Biochemist: The target is a helix-turn-helix transcriptional regulator from Actinomycetes, with this sequence: MAARERSGCPINLAIEVFGDRWTLLILRDMIFANRRHFRELLRGSDENITSSILADRLERLVCAGIITRANDPSHKQKAIYSLTEKGIDLVPVLATVGLWGAQYCDADPEKSGPARELDFQLPEAWAGLMSSLREQHGVPSDPASLAEPDGAGFSSTRRT

The starting design is a 63-residue minibinder: SDDDDEEDEELERQLLSTLAIWMDLYEKYEKSGDYKQLPLTAFAMNYVKNEAKRIRRRRRRRR

Here is the predicted structure of the unmutated complex.
């Protein structure tokens, strides 16, 4: 059977990355709880992820360029996972999912209060937290400095 | 087990360190008047506070 052509819909393409039960929860724990080691992610899971699922999802996230895996210089036998720029760009997605959950699901009131104050229309609302994550994870610069070489960025020949 | 309690102690210690990061960020924006960034920062702080409570409660149940 020939490989089916994927839907080119951006929503479908995003769902292929994080549309499963676990991927956004892992990212939530990395982003907000700063869990960067396999045992922290496993032991800290409020939803009781298994080690086999966690290992599989972390590998998929590495392959997708959402996180990287390196040897932890402060720990001889532990890998450390770091968010990439692509991964940090999921902060607004997670925040929006949380707001929707707080509004339409039976969310724990103690966990949902601050989410109800998020303003989806203000990109500035998450810029500072994302910048802090770049510092924490060693990401060189924010997307704005990458996105706009001064009109003369004809390295665009790297394309097409 | 004793290994589980040591892991939970480390998780709690790491959560408190993370909370300090988000609290410093919140204070920075509050003092500079950058109020548009406070809700997500407060969400992050609240998430970590609740995680710390959950780990602390789990440790007590083991005792």
């Amino acid at each position: 059977m020939a490989a089916r052509e994927r839907s080119g819909c951006p929503i479908n393409l995003a769902i292929e990355v994080f549309g499963d039960r676990w991927t956004l929860l892992i990212l939530r724990d990395m982003i907000f709880a700063n869990r960067r080691h396999f045992r922290e992610l496993l032991r800290g899971s409020d939803e009781n992820i298994t080690s086999s699922i966690l290992a599989d999802r972390l590998e998929r996230l590495v392959c997708a360029g959402i996180i990287t895996r390196a040897n932890d210089p402060s720990h001889k036998q532990k890998a450390i996972y770091s968010l990439t720029e692509k991964g940090i760009d999921l902060v607004p997605v997670l925040a929006t999912v949380g707001l929707w959950g707080a509004q339409y699901c039976d969310a724990d009131p103690e966990k949902s209060g601050p989410a109800r104050e998020l303003d989806f229309q203000l990109p500035e609302a998450w810029a500072g937290l994302m910048s802090s994550l770049r510092e924490q994870h060693g990401v060189p610069s924010d997307p704005a400095s990458l996105a706009e070489p001064d009109g003369a960025g004809f390295s665009s020949t790297r394309r097409t | 087990s004793d290994d589980d309690d040591e892991e939970d102690e480390e998780l709690e210690r790491q959560l408190l360190s993370t909370l300090a990061i988000w609290m410093d960020l919140y204070e920075k924006y509050e003092k500079s008047g950058d109020y548009k960034q406070l809700p997500l920062t407060a969400f992050a702080m609240n998430y970590v506070k609740n995680e710390a409570k959950r780990i602390r409660r789990r440790r007590r149940r083991r005792r």

Where do they meet?

Structural biologist: The binder's two helices cover a hydrophobic patch around the target's Phe32, Ala33 and Leu129, flanked by charged target residues such as Arg35, Arg39, Glu40 and Arg43. Every structure and outcome here is computed, and none is measured.

Biochemist: Round one is Glu7→Arg + Tyr47→Gln. The binder's Glu7 forms a salt bridge with target Arg39, while Tyr47 hydrogen-bonds to target Arg28 and Asp29 and rests on Phe32. Should we expect an improvement?

Structural biologist: No, expect a steep decline, with no reliable pose. Placing arginine near target arginines and removing an aromatic ring could each be responsible.

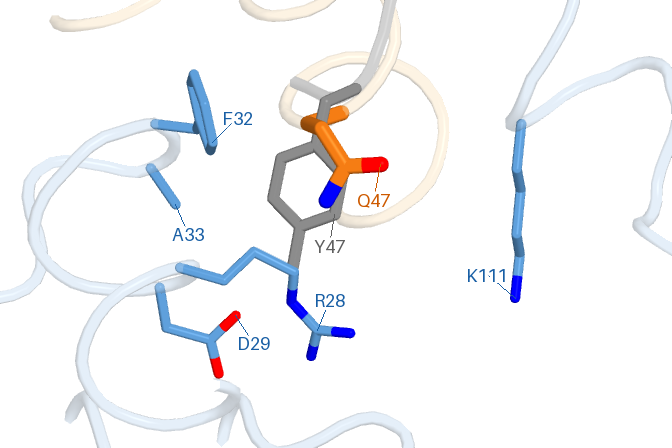
Tyr47→Gln near target Arg28, Asp29 and Phe32, with the old side chain gray, the new one orange and target residues blue. Throughout, dashed lines are the polar contacts of just the one model drawn; the description keeps to bonds found in a majority of the models.

Biochemist: The binder's Leu15 lies against target Ala33. Does Leu15→Arg weaken the interaction?

Structural biologist: Yes, greatly, by prediction, and the binder's placement becomes uncertain. A long, charged side chain probably suits this small nonpolar contact poorly.

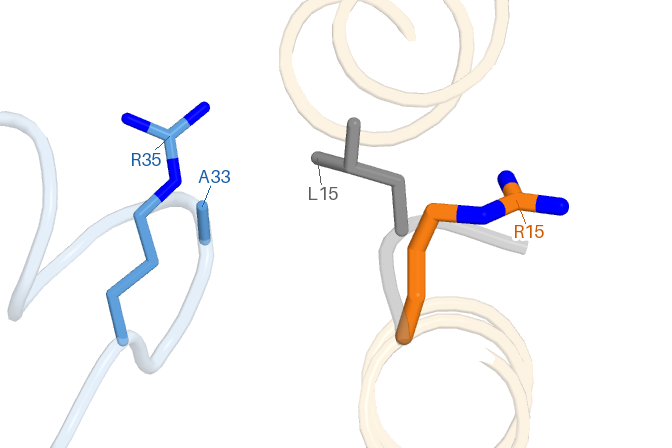
Leu15→Arg near target Ala33 and Arg35.

Biochemist: The binder's Asp4 pairs with target Arg43, and Leu11 leans on target Glu40 and Arg43. A colleague thinks Asp4→Ser + Leu11→Lys binds more poorly. Is that so?

Structural biologist: The prediction agrees, by a wide margin, and offers no trustworthy pose. Losing an acid and adding a positive charge near Arg43 may both hurt, but their effects cannot be separated.

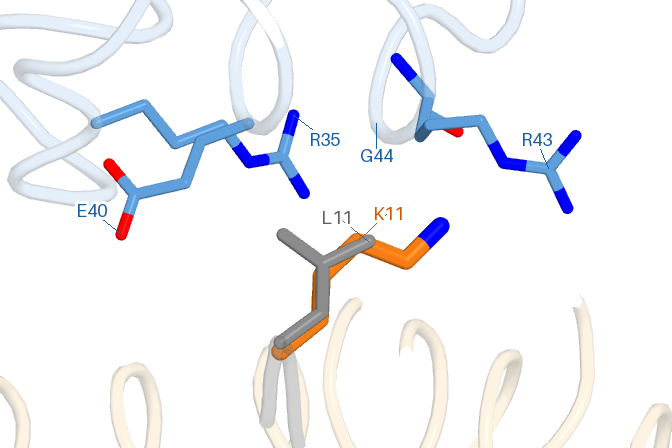
Leu11→Lys near target Glu40, Arg43 and Gly44.

Biochemist: Give a verdict on Tyr47→Asn alone, replacing the ring that meets target Arg28, Asp29 and Phe32: tighter, looser or the same?

Structural biologist: Predicted looser, again without a dependable pose. Asparagine can form hydrogen bonds, but presumably cannot cover Phe32 as a ring does.

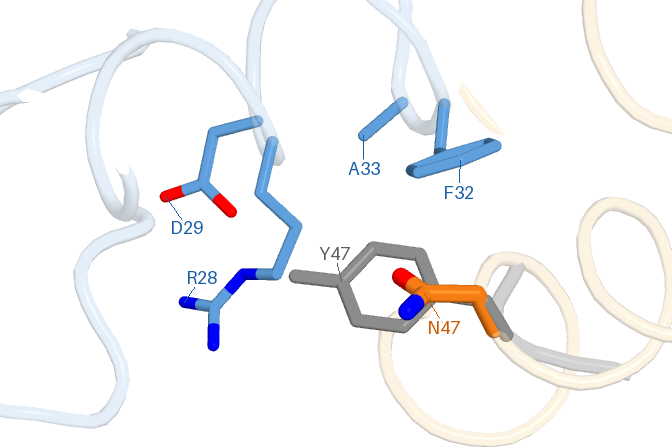
Tyr47→Asn near target Arg28, Asp29 and Phe32.

Biochemist: Would Gln14→Asn + Tyr47→Phe make the binder worse or better? Gln14 hydrogen-bonds to the target backbone at Ala33 and Asn34, and Tyr47 has the contacts just described.

Structural biologist: Better, in the prediction, so this becomes the current lead. Asn14 hydrogen-bonds to target Glu40, and the binder's Gln37 gains a bond to the backbone of target Glu124. Phe47 gives up the hydroxyl's bonds but still sits against Arg28 and Phe32, suggesting that the ring is what matters. Neither replacement can take sole credit.

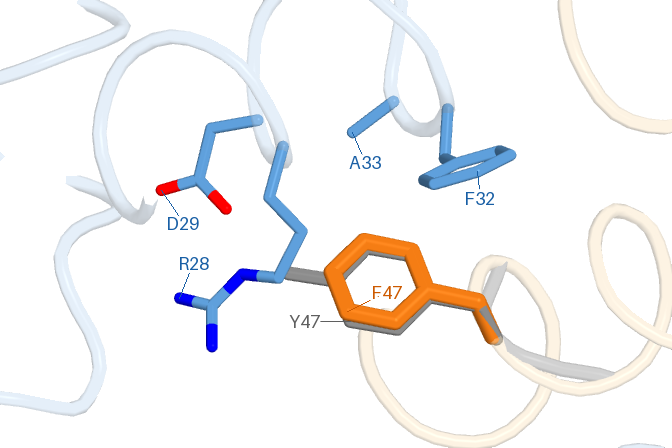
Tyr47→Phe near target Arg28, Asp29 and Phe32.

Biochemist: Now Asn14 bonds to target Glu40, and Leu15 still contacts target Ala33. If we introduce Asn14→Ser + Leu15→Glu, should the binder improve?

Structural biologist: No, expect a large drop and no credible pose. Both charges have now fared badly at position 15, consistent with a nonpolar preference, although the shorter Ser14 may contribute here.

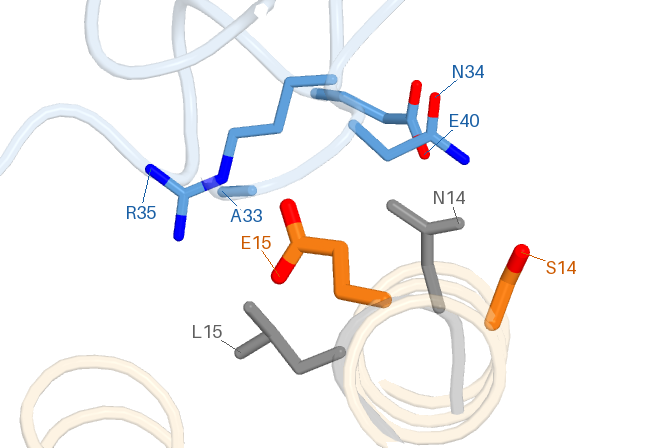
Asn14→Ser + Leu15→Glu, laid onto the earlier design's pose, near target Ala33, Asn34, Arg35 and Glu40.

Biochemist: In the current lead, Glu7 forms salt bridges with target Arg39 and Arg43, and Tyr29 rests on target Gly128. Does Glu7→Asp + Tyr29→His weaken the interaction?

Structural biologist: No, predicted binding is essentially unaffected, and the lead stands. Asp7 keeps the bridge to Arg39 and lies against Arg43, while His29 only grazes Gly128. A shorter acid seems adequate.

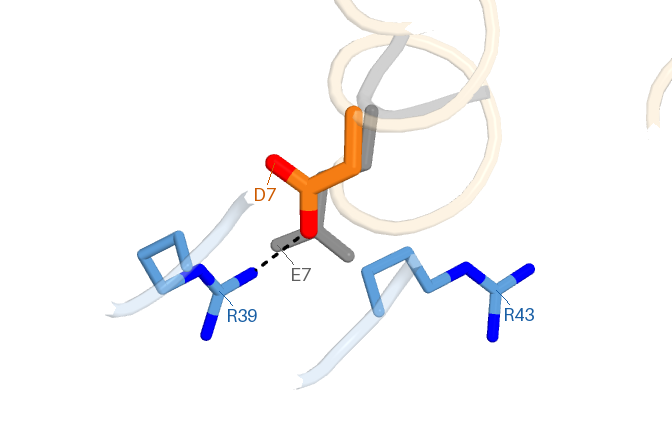
Glu7→Asp near target Arg39 and Arg43.

Biochemist: The binder's Leu11 nestles against target Glu40, Arg43 and Gly44. Is my colleague justified in expecting poorer binding from Leu11→Ser?

Structural biologist: Yes, modelled binding is weaker. Ser11 makes no lasting contact with the target, probably because it is too short. Even charged target residues have carbon stretches for a leucine to cover.

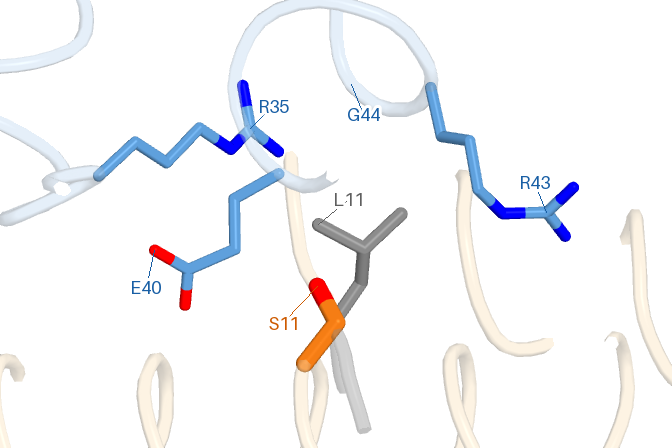
Leu11→Ser near target Glu40, Arg43 and Gly44.

Biochemist: The binder's Asn46 bonds to the backbone of target Glu110 and touches Pro114. Its Glu51 pairs with target Arg35 but lies near the target's Asp46. Your verdict on Asn46→Asp + Glu51→Asp?

Structural biologist: Predicted the same, so neither is kept. The binder's new Asp46 loses the backbone bond but stays on Pro114. Asp51 retains the Arg35 bridge and no longer crowds the target's Asp46, so gains and losses may cancel.

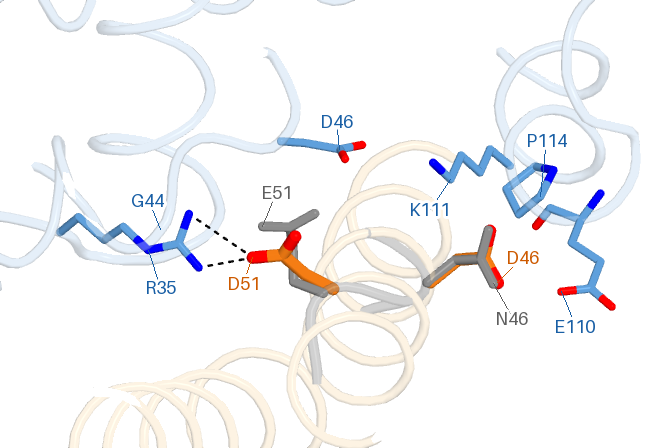
Asn46→Asp + Glu51→Asp near target Arg35, Asp46, Glu110 and Pro114.

Biochemist: Would Glu7→Asp + Asn50→Gln be worse or better? Glu7 bridges to target Arg39 and Arg43, and Asn50 touches target Lys111.

Structural biologist: Neither, by prediction, and the lead is unchanged. Asp7 again holds Arg39, apparently preserving the useful charge pairing. Gln50 reaches target Glu110 as well as Lys111, without evident benefit.

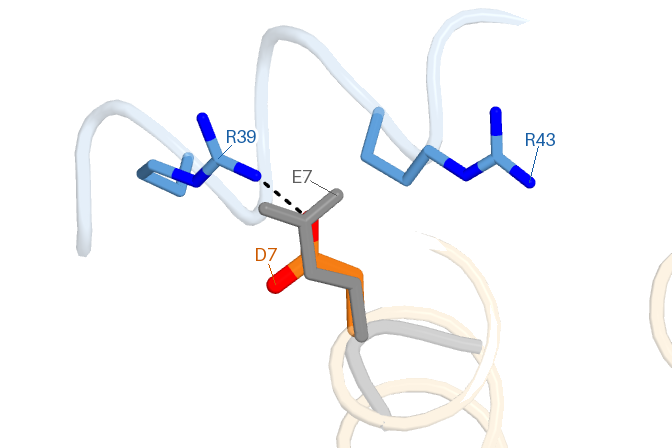
Glu7→Asp near target Arg39 and Arg43.

Biochemist: Next is Glu7→Gln + Leu25→Gln. Glu7 has those same salt bridges, while Leu25 just brushes target Gly128, Leu129 and Ser132. Should we expect an improvement?

Structural biologist: No, expect a decline, despite some new polar contacts elsewhere. Gln7 lies against both arginines but cannot form salt bridges, and Gln25 settles on Ser132. Since aspartate is tolerated at position 7, the lost charge is a plausible cause, though Gln25 could share the blame.

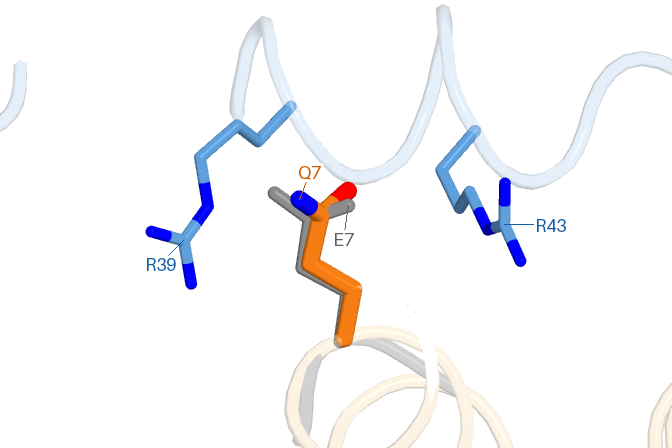
Glu7→Gln near target Arg39 and Arg43.

Biochemist: Back to Leu11, against target Glu40, Arg43 and Gly44. Does Leu11→Phe weaken the interaction?

Structural biologist: Yes, it is predicted to. Phe11 contacts Arg39, Glu40 and Arg43 but leaves Gly44. With serine also losing ground, leucine's size and shape seem to matter beyond hydrophobicity alone.

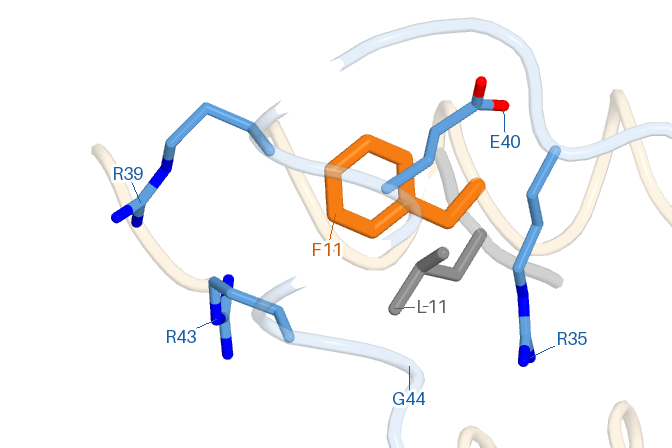
Leu11→Phe near target Arg39, Glu40, Arg43 and Gly44.

Biochemist: The binder's Ile21 rests on target Gln136. Its Arg58 bonds to the backbone of target Arg43, despite their like charges. My colleague expects Ile21→Val + Arg58→Glu to bind more poorly. Do you?

Structural biologist: Yes, that is the computed result. Neither new residue keeps a stable target contact. Valine probably falls short of Gln136, while glutamate loses the backbone bond without gaining a salt bridge. Either loss could matter.

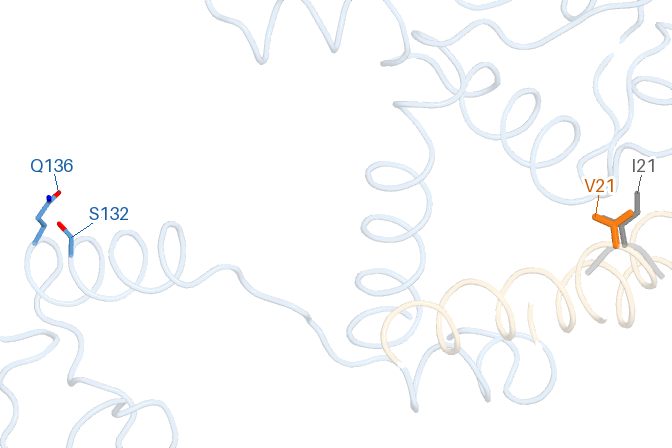
Ile21→Val near target Ser132 and Gln136.

Biochemist: Tighter, looser or the same for Ile21→Arg + Thr41→Ile? Ile21 touches target Gln136, and Thr41 has no consistent target partner.

Structural biologist: Predicted tighter, and both enter the current lead. Arg21 hydrogen-bonds to target Ser132 and Gln136, Ile41 lightly touches target Leu129, and the binder's Leu25 now packs against Ser132. Arginine's reach and polar tip plausibly suit this edge, but no variant isolates its effect.

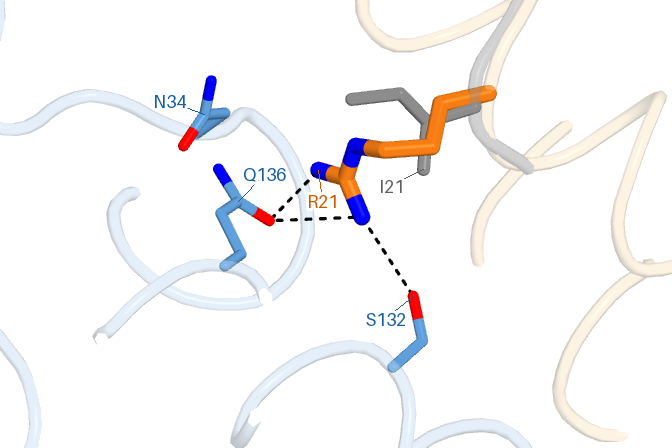
Ile21→Arg near target Asn34, Ser132 and Gln136.

Biochemist: The binder's Ala52, in the second helix, makes no sustained contact with the target. Would Ala52→Ile be worse or better?

Structural biologist: Better, as modelled, so it joins the lead. Ile52 also stays clear of the target. The binder's Pro39 gains contact with target Leu118, while its Leu40 loses target Phe32. These shifts do not explain the gain, and improved packing within the binder is only a guess.

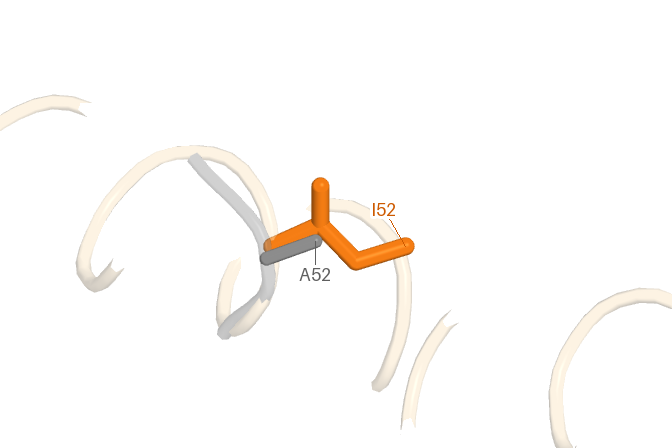
Ala52→Ile, with no target residue close enough to be drawn.

Biochemist: Glu51 still pairs with target Arg35, close to the like-charged target Asp46. Should we expect Glu51→His to improve the binder?

Structural biologist: No, expect a sharp decline. His51 hydrogen-bonds to Arg35 and lies against Asp46, but the salt bridge is gone. The earlier aspartate variant keeps that bridge and holds its ground, so negative charge is probably what counts.

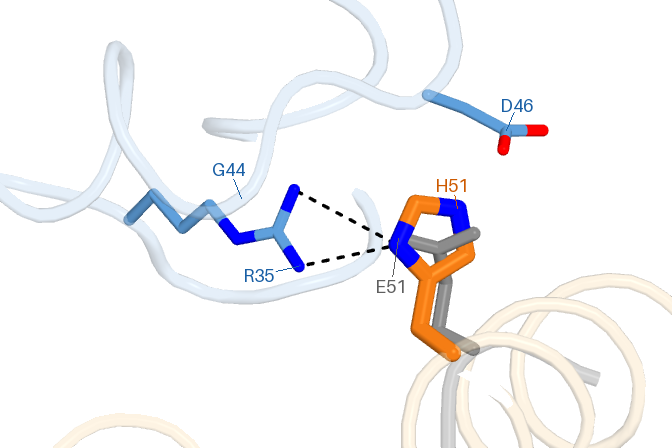
Glu51→His near target Arg35, Gly44 and Asp46.

Biochemist: In the current lead, Asn14 hydrogen-bonds to target Glu40 and to the backbone of Ala33 and Asn34. Does Asn14→Trp weaken the interaction?

Structural biologist: Yes, severely, according to the prediction. Trp14 packs against Asn34 and bonds to its backbone, but loses Ala33 and Glu40, and the binder's Leu11 comes away from target Gly44. A bulky ring probably cannot reproduce the amide's hydrogen-bond network.

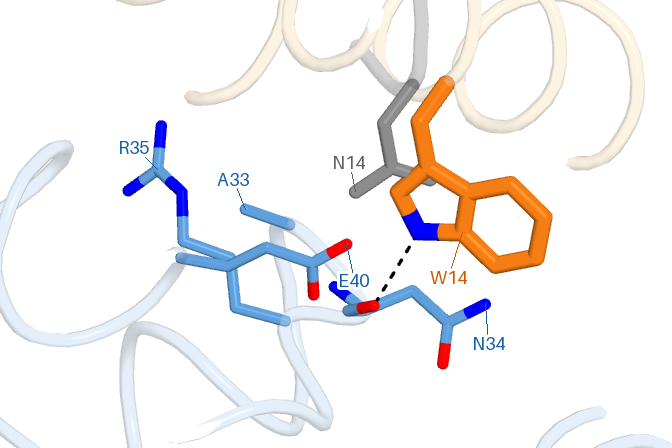
Asn14→Trp near target Ala33, Asn34 and Glu40.

Biochemist: Which design is best overall?

Structural biologist: The one carrying Gln14→Asn + Ile21→Arg + Thr41→Ile + Tyr47→Phe + Ala52→Ile. It is predicted to bind far better than the start, with a confidently modelled interface. Its sequence is: SDDDDEEDEELERNLLSTLARWMDLYEKYEKSGDYKQLPLIAFAMNFVKNEIKRIRRRRRRRR

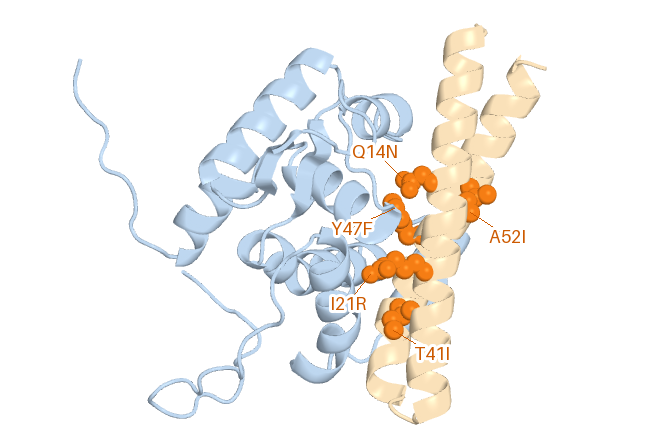
The final complex, with the target pale blue, the binder pale orange and side chains that differ from the start as orange spheres.

Biochemist: So what does this target want from a binder?

Structural biologist: The predictions favor an aromatic ring at binder position 47 against target Arg28 and Phe32, leucine at 11 against Glu40, Arg43 and Gly44, and a nonpolar residue at 15 against Ala33. The binder's Trp22, Leu40 and Phe43 also cover the hydrophobic patch, though they are never varied.

Around that core, they favor acids at binder positions 7 and 51, facing target Arg39 and Arg35, and an amide at 14 for target Glu40 and the nearby backbone. Arg21, reaching target Ser132 and Gln136, is favored together with Ile41, and Ile52 helps without direct contact.

They disfavor charge at binder position 15, small polar residues at 47, serine or phenylalanine at 11, tryptophan at 14, and giving up the salt bridge from position 51 to the target's Arg35.